Q: The target is a DUF4265 domain-containing protein: MGLTKIRFHLEVDEDGWPPAESEGLWAEPLGDGRFRVDNTPWFVRGISAEDTVKAAPGADGVLWFMETLERSGHQTIRVIPRTDGPLNGDQQLVLDAFAPLGVAGEGFSQALRIVALDIDRDADLAAVKKLCIDGEADGRWHYEEGSVTSEWLAI

The starting binder is a nanobody: DVQLVESGGGLVQAGGSLRLSCAASGFTVGKSPVYWGRQAPGKGREWVSDIHYKLGEKYYASSVKGRFTISRDNAKNTLYLQMNNLKPEDTALYYCVKEVHDDGEISLVWGQGTQVTVSS

Backbone model:
């Protein structure tokens, strides 16, 4: 089966963040309203690549997220490089920093400078988390935990 | 509808200064992803500067850092670019870009731009 798009509602705060009321993620249909998420969210919290989710068409015919059925064990981390640090706002340098740890990701948006990282279940979580923390402490980036496991949190 | 109108361009001698304005309508500039870009003759478009509307941080291309200053006036819904110590290589059409985020994708809305020409 080919990939399909599932929309996830986003809660936009009083400052206009995030800049959209929904985000679409690509997913593989598994049957019976179940889907495996195929990409890493820019904004959605609590969802990671390879998660199994339930979605159903709304009145508009668009597939909407209903609930997570199974967590994949992937972490979703989002990083924004700082202008006043050694990366000078360069999203590629974030990707370069994480690549030796086997972490894949993608830069998104010139104006927002988000880098979404997909940390698979076999990654060295302690090393990845240490890099996140060290980079924040030394001014390379801001980072957030978009969706993480209890194992990640215990580190 | 979303509209961006740039002004403030002109002819200036090297070492001079100009202040560009980008008046926005159809959205709130302080709550939206907007940036300054430019296009030099015969070259592709390049990003110049933005204010990250969530973080408040100001970002600059390395070629203009220290010479250009971005600012925003929320009451006038206007983004500014103060350009000092201008060089001939700054000659370009300068424009604002708004990112329109929908369904996990971005489309761009452009202003028509304002021409800056720096003579040596």

Where do they meet?

A: Numbering each chain sequentially, the binder's CDR1 and CDR2 meet the target loop from Asp13 to Pro19, and CDR2 extends to target Ile80 and His142. CDR3 reaches target Lys5 and Arg7, and all three CDRs touch the target's Phe108 to Arg113 stretch. All structures and outcomes here are computed predictions, with no lab measurement. Each variant is compared with the reference, the best design so far.

Q: Binder Tyr35 rests on target Gln110, and binder Asp103 forms salt bridges with target Lys5 and Arg7. Does Tyr35His + Asp103Ser strengthen, weaken or preserve binding?

A: It weakens it greatly, by this prediction, and no reliable pose emerges. Losing the charge pairs may matter, but the swaps can't be separated.

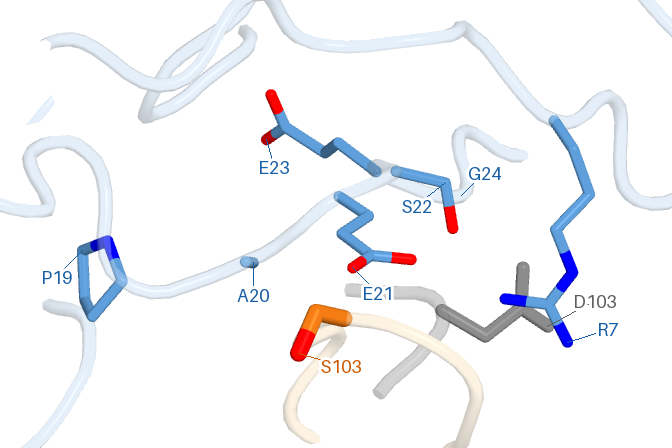
Asp103Ser, with the old side chain gray, the new one orange, and target residues including Arg7 and Glu23 blue. The close-ups each come from a single predicted structure, whose polar contacts are dashed; the text goes by what most predictions agree on, which may be fewer bonds.

Q: Binder Pro33 touches target Pro19 and Leu112, while binder Tyr53 touches target Gly16, Trp17 and Leu112. How does predicted affinity change with Pro33Phe + Tyr53Leu?

A: It falls sharply, leaving the binder's placement uncertain. Phenylalanine may crowd this patch, or leucine may cover it less well than a ring.

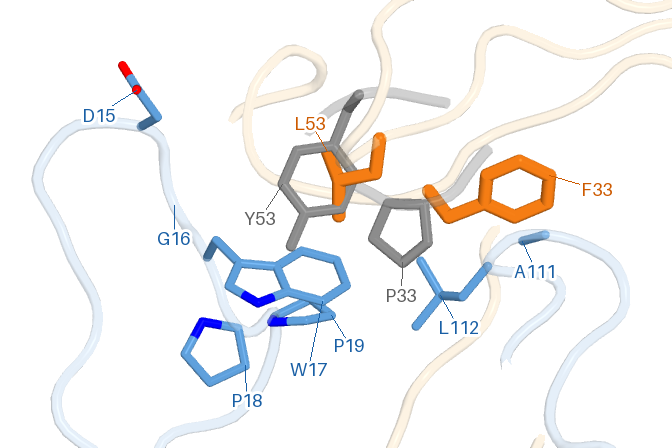
Pro33Phe + Tyr53Leu near target Trp17, Pro19 and Leu112.

Q: Binder Asp50 makes a salt bridge with target Arg113. What is the net effect of Asp50Trp?

A: A net loss in predicted binding. Tryptophan lies against target Arg113, while binder Tyr59 loses its contact with that arginine and its hydrogen bond to target Pro81. Packing apparently cannot replace the charge pair.

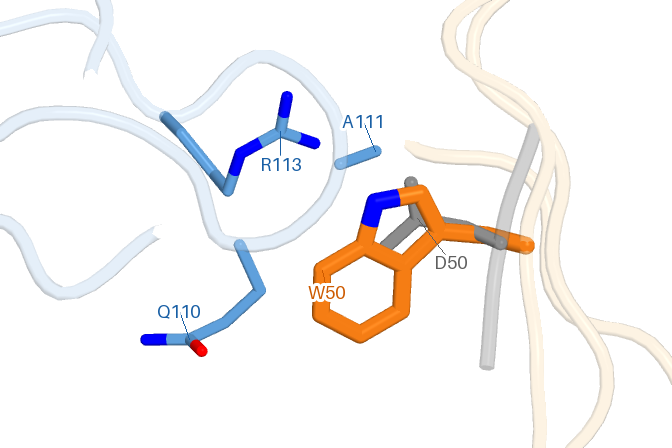
Asp50Trp beside target Gln110, Ala111 and Arg113.

Q: Binder Glu99 hydrogen-bonds to target Ser109 and the backbone of Gln110 and Ala111. How does Glu99Leu fare?

A: It is predicted to fare far worse, with no dependable pose. Leucine's side chain cannot hydrogen-bond, so the swap probably removes an anchor on this loop.

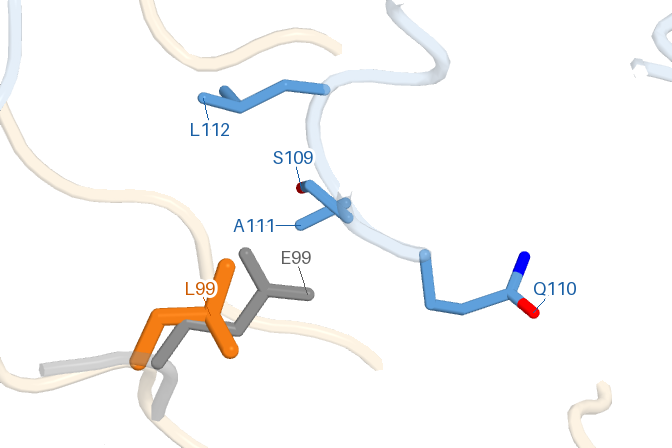
Glu99Leu, overlaid on the reference's pose, with target Ser109 to Leu112.

Q: Binder Tyr53 hydrogen-bonds to the backbone of target Gly16, and binder Lys58 uses its own backbone to bond with target Thr83. Does Tyr53Phe + Lys58Ile compromise binding?

A: No, it roughly matches the reference in the prediction, and isn't kept. Binder Phe53 loses the hydrogen bond but retains its packing and adds target Pro19, while Ile58 preserves the backbone bond. The hydroxyl and the lysine side chain both seem dispensable.

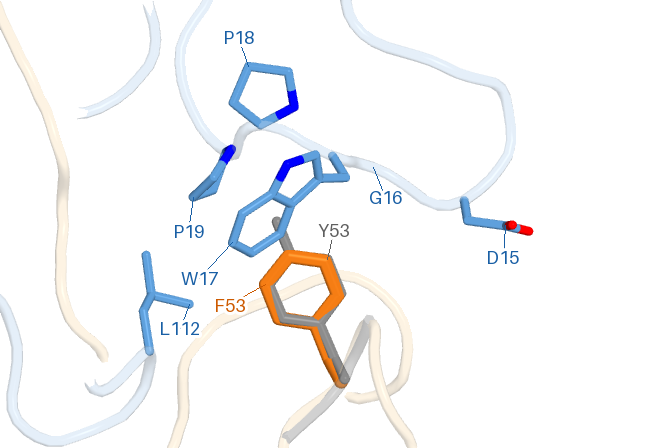
Tyr53Phe among target Gly16, Trp17, Pro19 and Leu112.

Q: Binder Lys54 pairs with target Asp13 and leans on Trp17; binder Gly104 only grazes the target around Glu23 and Trp42. Would Lys54Tyr + Gly104His make a stronger or weaker binder?

A: Stronger, as modelled, and it becomes the reference. Binder Tyr54 hydrogen-bonds to target Asp13 and lies against Asp15 and Trp17. Binder His104 hydrogen-bonds to target Glu23 and Trp42 and touches Leu25 and Pro41. Both polar rings plausibly cover underused surface, though their shares are unknown.

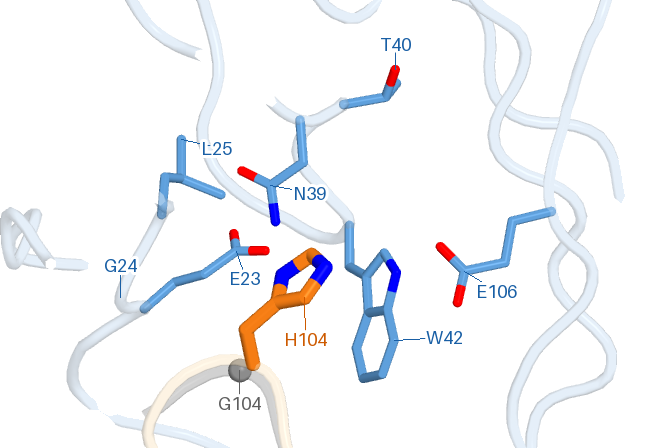
Gly104His near target Glu23, Leu25 and Trp42.

Q: Binder Lys31 bonds to the backbone of target Glu14. Binder His52 touches target Trp17 and bonds to the backbone of Leu112. What is your estimate for Lys31His + His52Leu?

A: Predicted binding weakens greatly. Both hydrogen bonds vanish, leaving binder His31 against target Asp15 and Gly16, and binder Leu52 against target Leu112. Binder Tyr54 also loses its bond to target Asp13, suggesting a looser hold on that acidic loop.

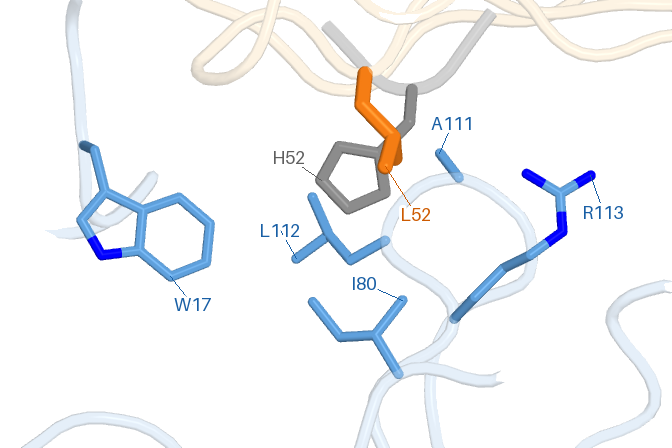
His52Leu with target Trp17, Ile80 and Leu112.

Q: Binder Tyr53 still bonds to target Gly16, and binder Leu55 sits against target Ile80 and His142. Describe the change in predicted affinity with Tyr53Phe + Leu55Phe.

A: It rises, and both swaps join the reference. Each ring keeps its predecessor's packing partners, and binder Tyr59 gains a hydrogen bond to the backbone of target Asn88. Since Tyr53Phe appeared earlier in a neutral pair, fuller packing by binder Phe55 is plausible, but neither swap is tested alone.

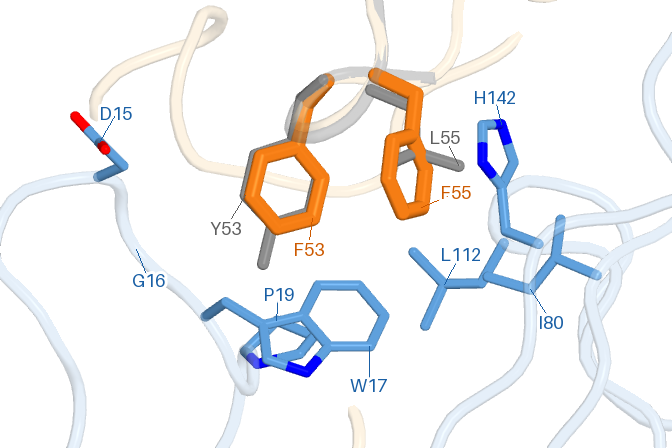
Tyr53Phe + Leu55Phe with target Trp17, Pro19, Ile80 and His142.

Q: Binder Asp103 pairs with target Lys5 and Arg7, and binder His104 bonds to target Glu23 and Trp42. What is the net effect of Asp103Gly + His104Thr?

A: A net loss in computed binding. Glycine makes little contact, and threonine shifts to target Trp26 and the Gly24 backbone. Those contacts probably don't repay the lost salt bridges and ring packing.

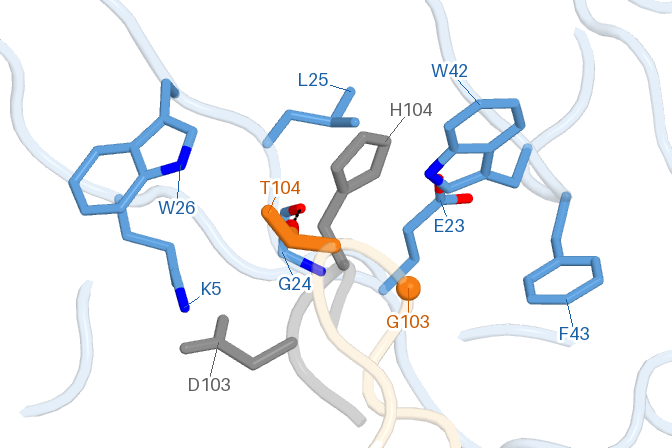
Asp103Gly + His104Thr near target Lys5, Gly24, Trp26 and Trp42.

Q: Binder Tyr54 contacts target Asp13, Asp15 and Trp17, while binder His104 nestles against target Leu25, Pro41 and Trp42. How does Tyr54Val + His104Met fare?

A: Far worse in the prediction, which gives no trustworthy pose. Both swaps replace a hydrogen-bonding ring with a nonpolar side chain, which may suit these partly polar patches poorly.

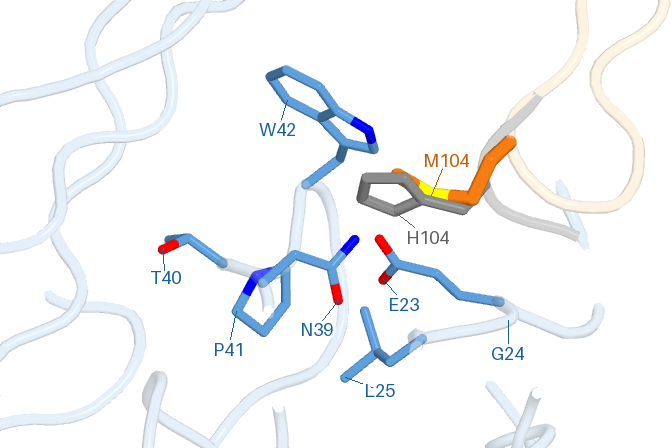
His104Met beside target Glu23, Pro41 and Trp42.

Q: Binder Phe55 touches target Ile80 and His142, and binder His101 touches target Phe43, Phe108 and Leu112. Does Phe55His + His101Leu compromise binding?

A: Yes, severely, as predicted. Binder His55 keeps the same partners, Leu101 trades target Leu112 for Pro19, and binder Ile106 loses target Trp42. Added polarity at 55 or the missing ring at 101 could be responsible.

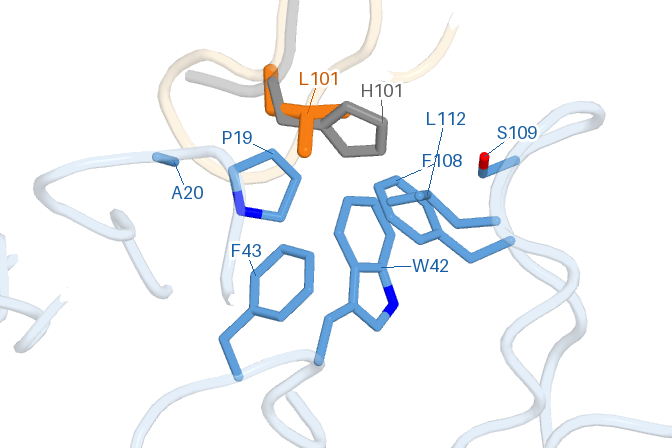
His101Leu among target Pro19, Phe43, Phe108 and Leu112.

Q: Binder Lys31 bonds to target Glu14 and lies along Asp15 and Gly16. Would Lys31Gly bind more strongly or more weakly?

A: Much more weakly, as modelled. Glycine only brushes the loop, and binder His52 loses contact with target Trp17. Lysine's reach and positive charge likely help hold this acidic stretch.

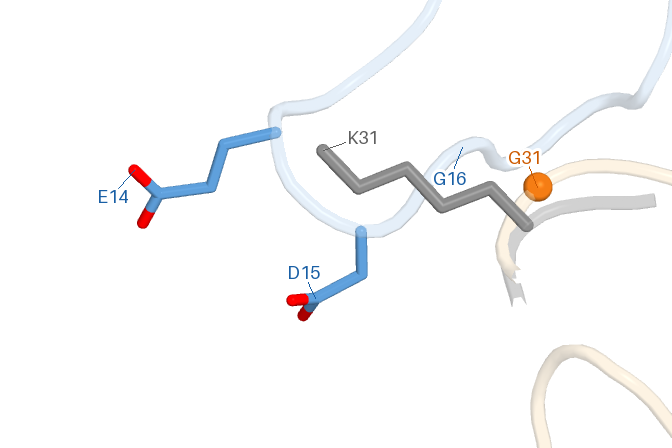
Lys31Gly beside target Glu14, Asp15 and Gly16.

Q: Binder Asp50 still pairs with target Arg113. Does Asp50Glu strengthen, weaken or preserve binding?

A: It weakens it greatly, by this computed estimate. Glutamate touches target Ala111 and loses the salt bridge despite its matching charge, while binder Tyr59 loses target Asn88. The bridge seems to need aspartate's geometry. The contacts don't explain why bulky tryptophan cost less on the starting design.

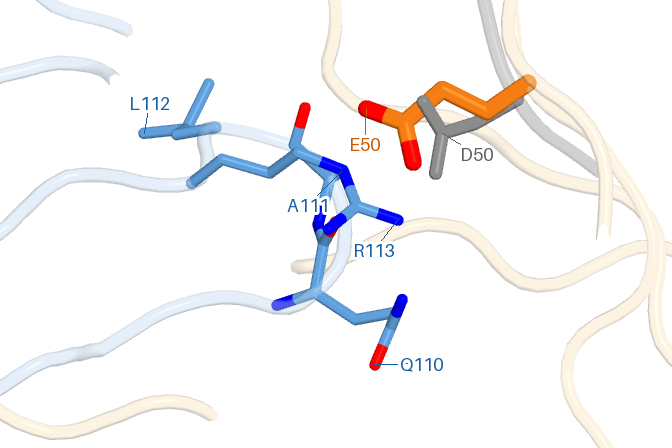
Asp50Glu near target Ala111 and Arg113.

Q: Binder Lys31 and Tyr54 hydrogen-bond to target Glu14 and Asp13, respectively. What happens to predicted affinity with Lys31Arg + Tyr54Thr?

A: It falls steeply, and the pose is too uncertain to read. Arginine keeps the charge but changes the shape, and threonine may be too short to reach the loop; either could matter.

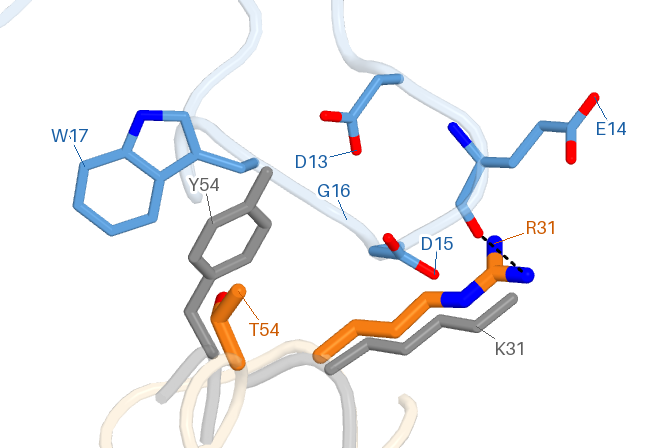
Lys31Arg + Tyr54Thr along target Asp13 to Trp17.

Q: Binder Pro33 rests on target Pro19 and Leu112, and binder Asp50 pairs with target Arg113. What is the net effect of Pro33Ile + Asp50Asn?

A: A large net loss in predicted binding. Isoleucine keeps proline's partners, while neutral asparagine bonds to the backbone of target Ala111. The missing salt bridge fits the other losses at 50, though isoleucine may contribute.

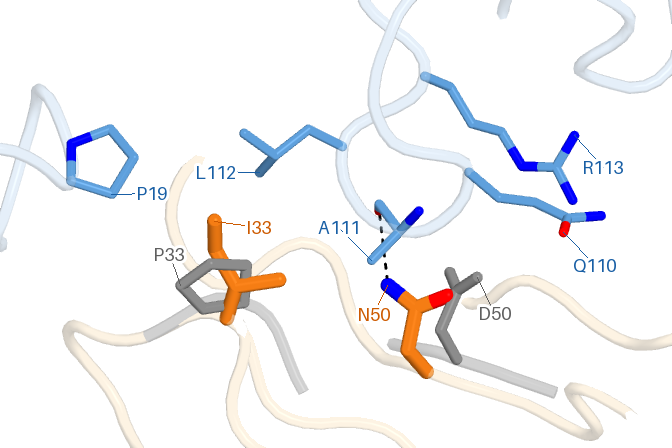
Pro33Ile + Asp50Asn with target Pro19, Ala111, Leu112 and Arg113.

Q: With binder Pro33 on that same patch and binder Glu99 bonded to target Ser109 through Ala111, how does Pro33Ile + Glu99Phe fare?

A: It is expected to fare far worse, and no convincing pose appears. As with leucine at 99, lost hydrogen bonds are a likely cause, although the swap at 33 clouds the comparison.

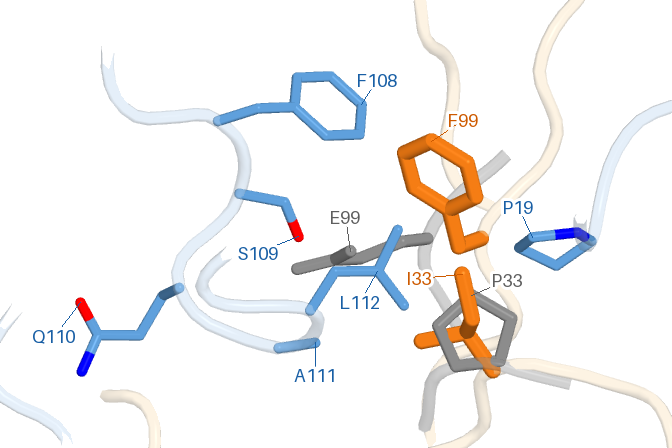
Pro33Ile + Glu99Phe near target Pro19, Ser109 and Ala111.

Q: Binder Glu105 initially paired with target Lys5, but in the reference it merely grazes target Trp42. Does Glu105Met compromise binding?

A: No, predicted binding is about equal, so the reference stands. Methionine also just skims target Trp42, suggesting that this side chain now contributes little.

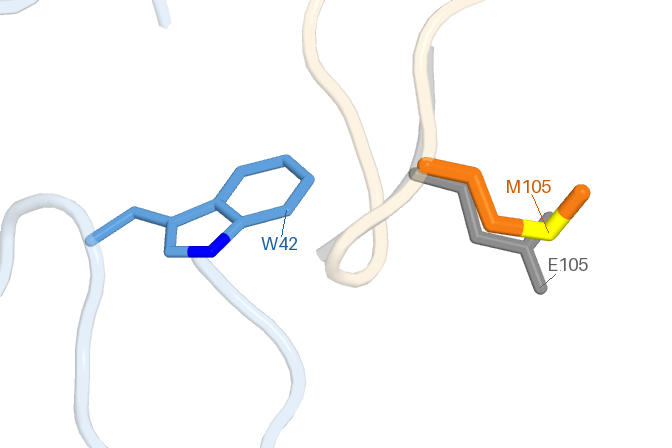
Glu105Met beside target Trp42.

Q: Binder His101 lies against target Phe43, Phe108 and Leu112. Would you call His101Tyr a stronger or weaker binder?

A: Stronger, by prediction, and the swap is kept. Tyrosine retains target Phe43 and Leu112, gives up Phe108, and adds Pro19 and Trp42. Nearby, binder His104 exchanges its hydrogen bond to target Glu23 for bonds to Glu106 and the Gly24 backbone. The larger ring probably fills this hydrophobic patch better.

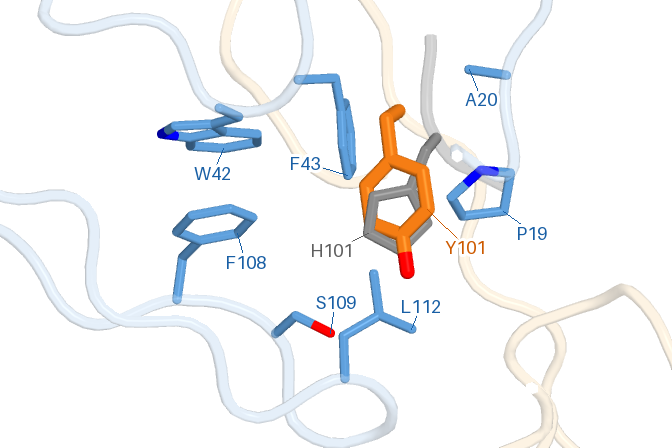
His101Tyr among target Pro19, Trp42, Phe43 and Leu112.

Q: Which design is best overall?

A: The one carrying Tyr53Phe + Lys54Tyr + Leu55Phe + His101Tyr + Gly104His. It has a confidently modelled interface and is predicted to bind far better than the start: DVQLVESGGGLVQAGGSLRLSCAASGFTVGKSPVYWGRQAPGKGREWVSDIHFYFGEKYYASSVKGRFTISRDNAKNTLYLQMNNLKPEDTALYYCVKEVYDDHEISLVWGQGTQVTVSS

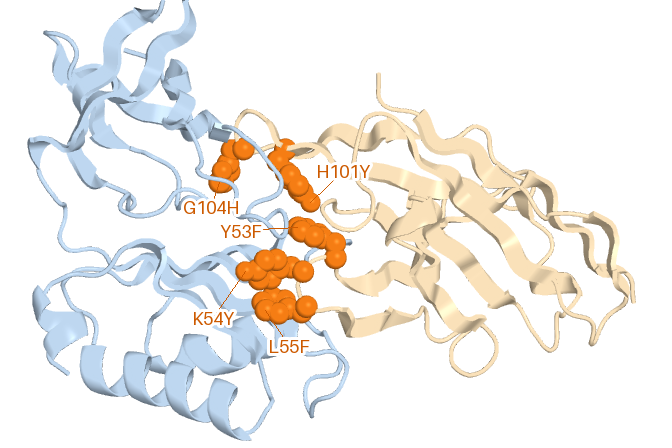
The final complex, with the target pale blue, the binder pale orange and the side chains that differ from the start as orange spheres.

Q: What does this target want from a binder?

A: The predictions favor precise polar anchors combined with aromatic packing. Single swaps point to binder Lys31 for the target's acidic loop, binder Asp50 for target Arg113, and binder Glu99 for target Ser109 through Ala111. They also support binder Tyr101 against target Pro19, Trp42 and Phe43.

Paired swaps, with less certain credit, favor phenylalanine at binder 53 and 55 and rings with polar groups at 54 and 104. They also argue for keeping binder Pro33, Tyr35, His52 and Asp103, whereas 58 and 105 look tolerant.

The predictions discourage replacing the anchors with nonpolar residues or trading interface rings for aliphatic side chains. Even matching the charge is no guarantee, as the predicted cost of Asp50Glu shows.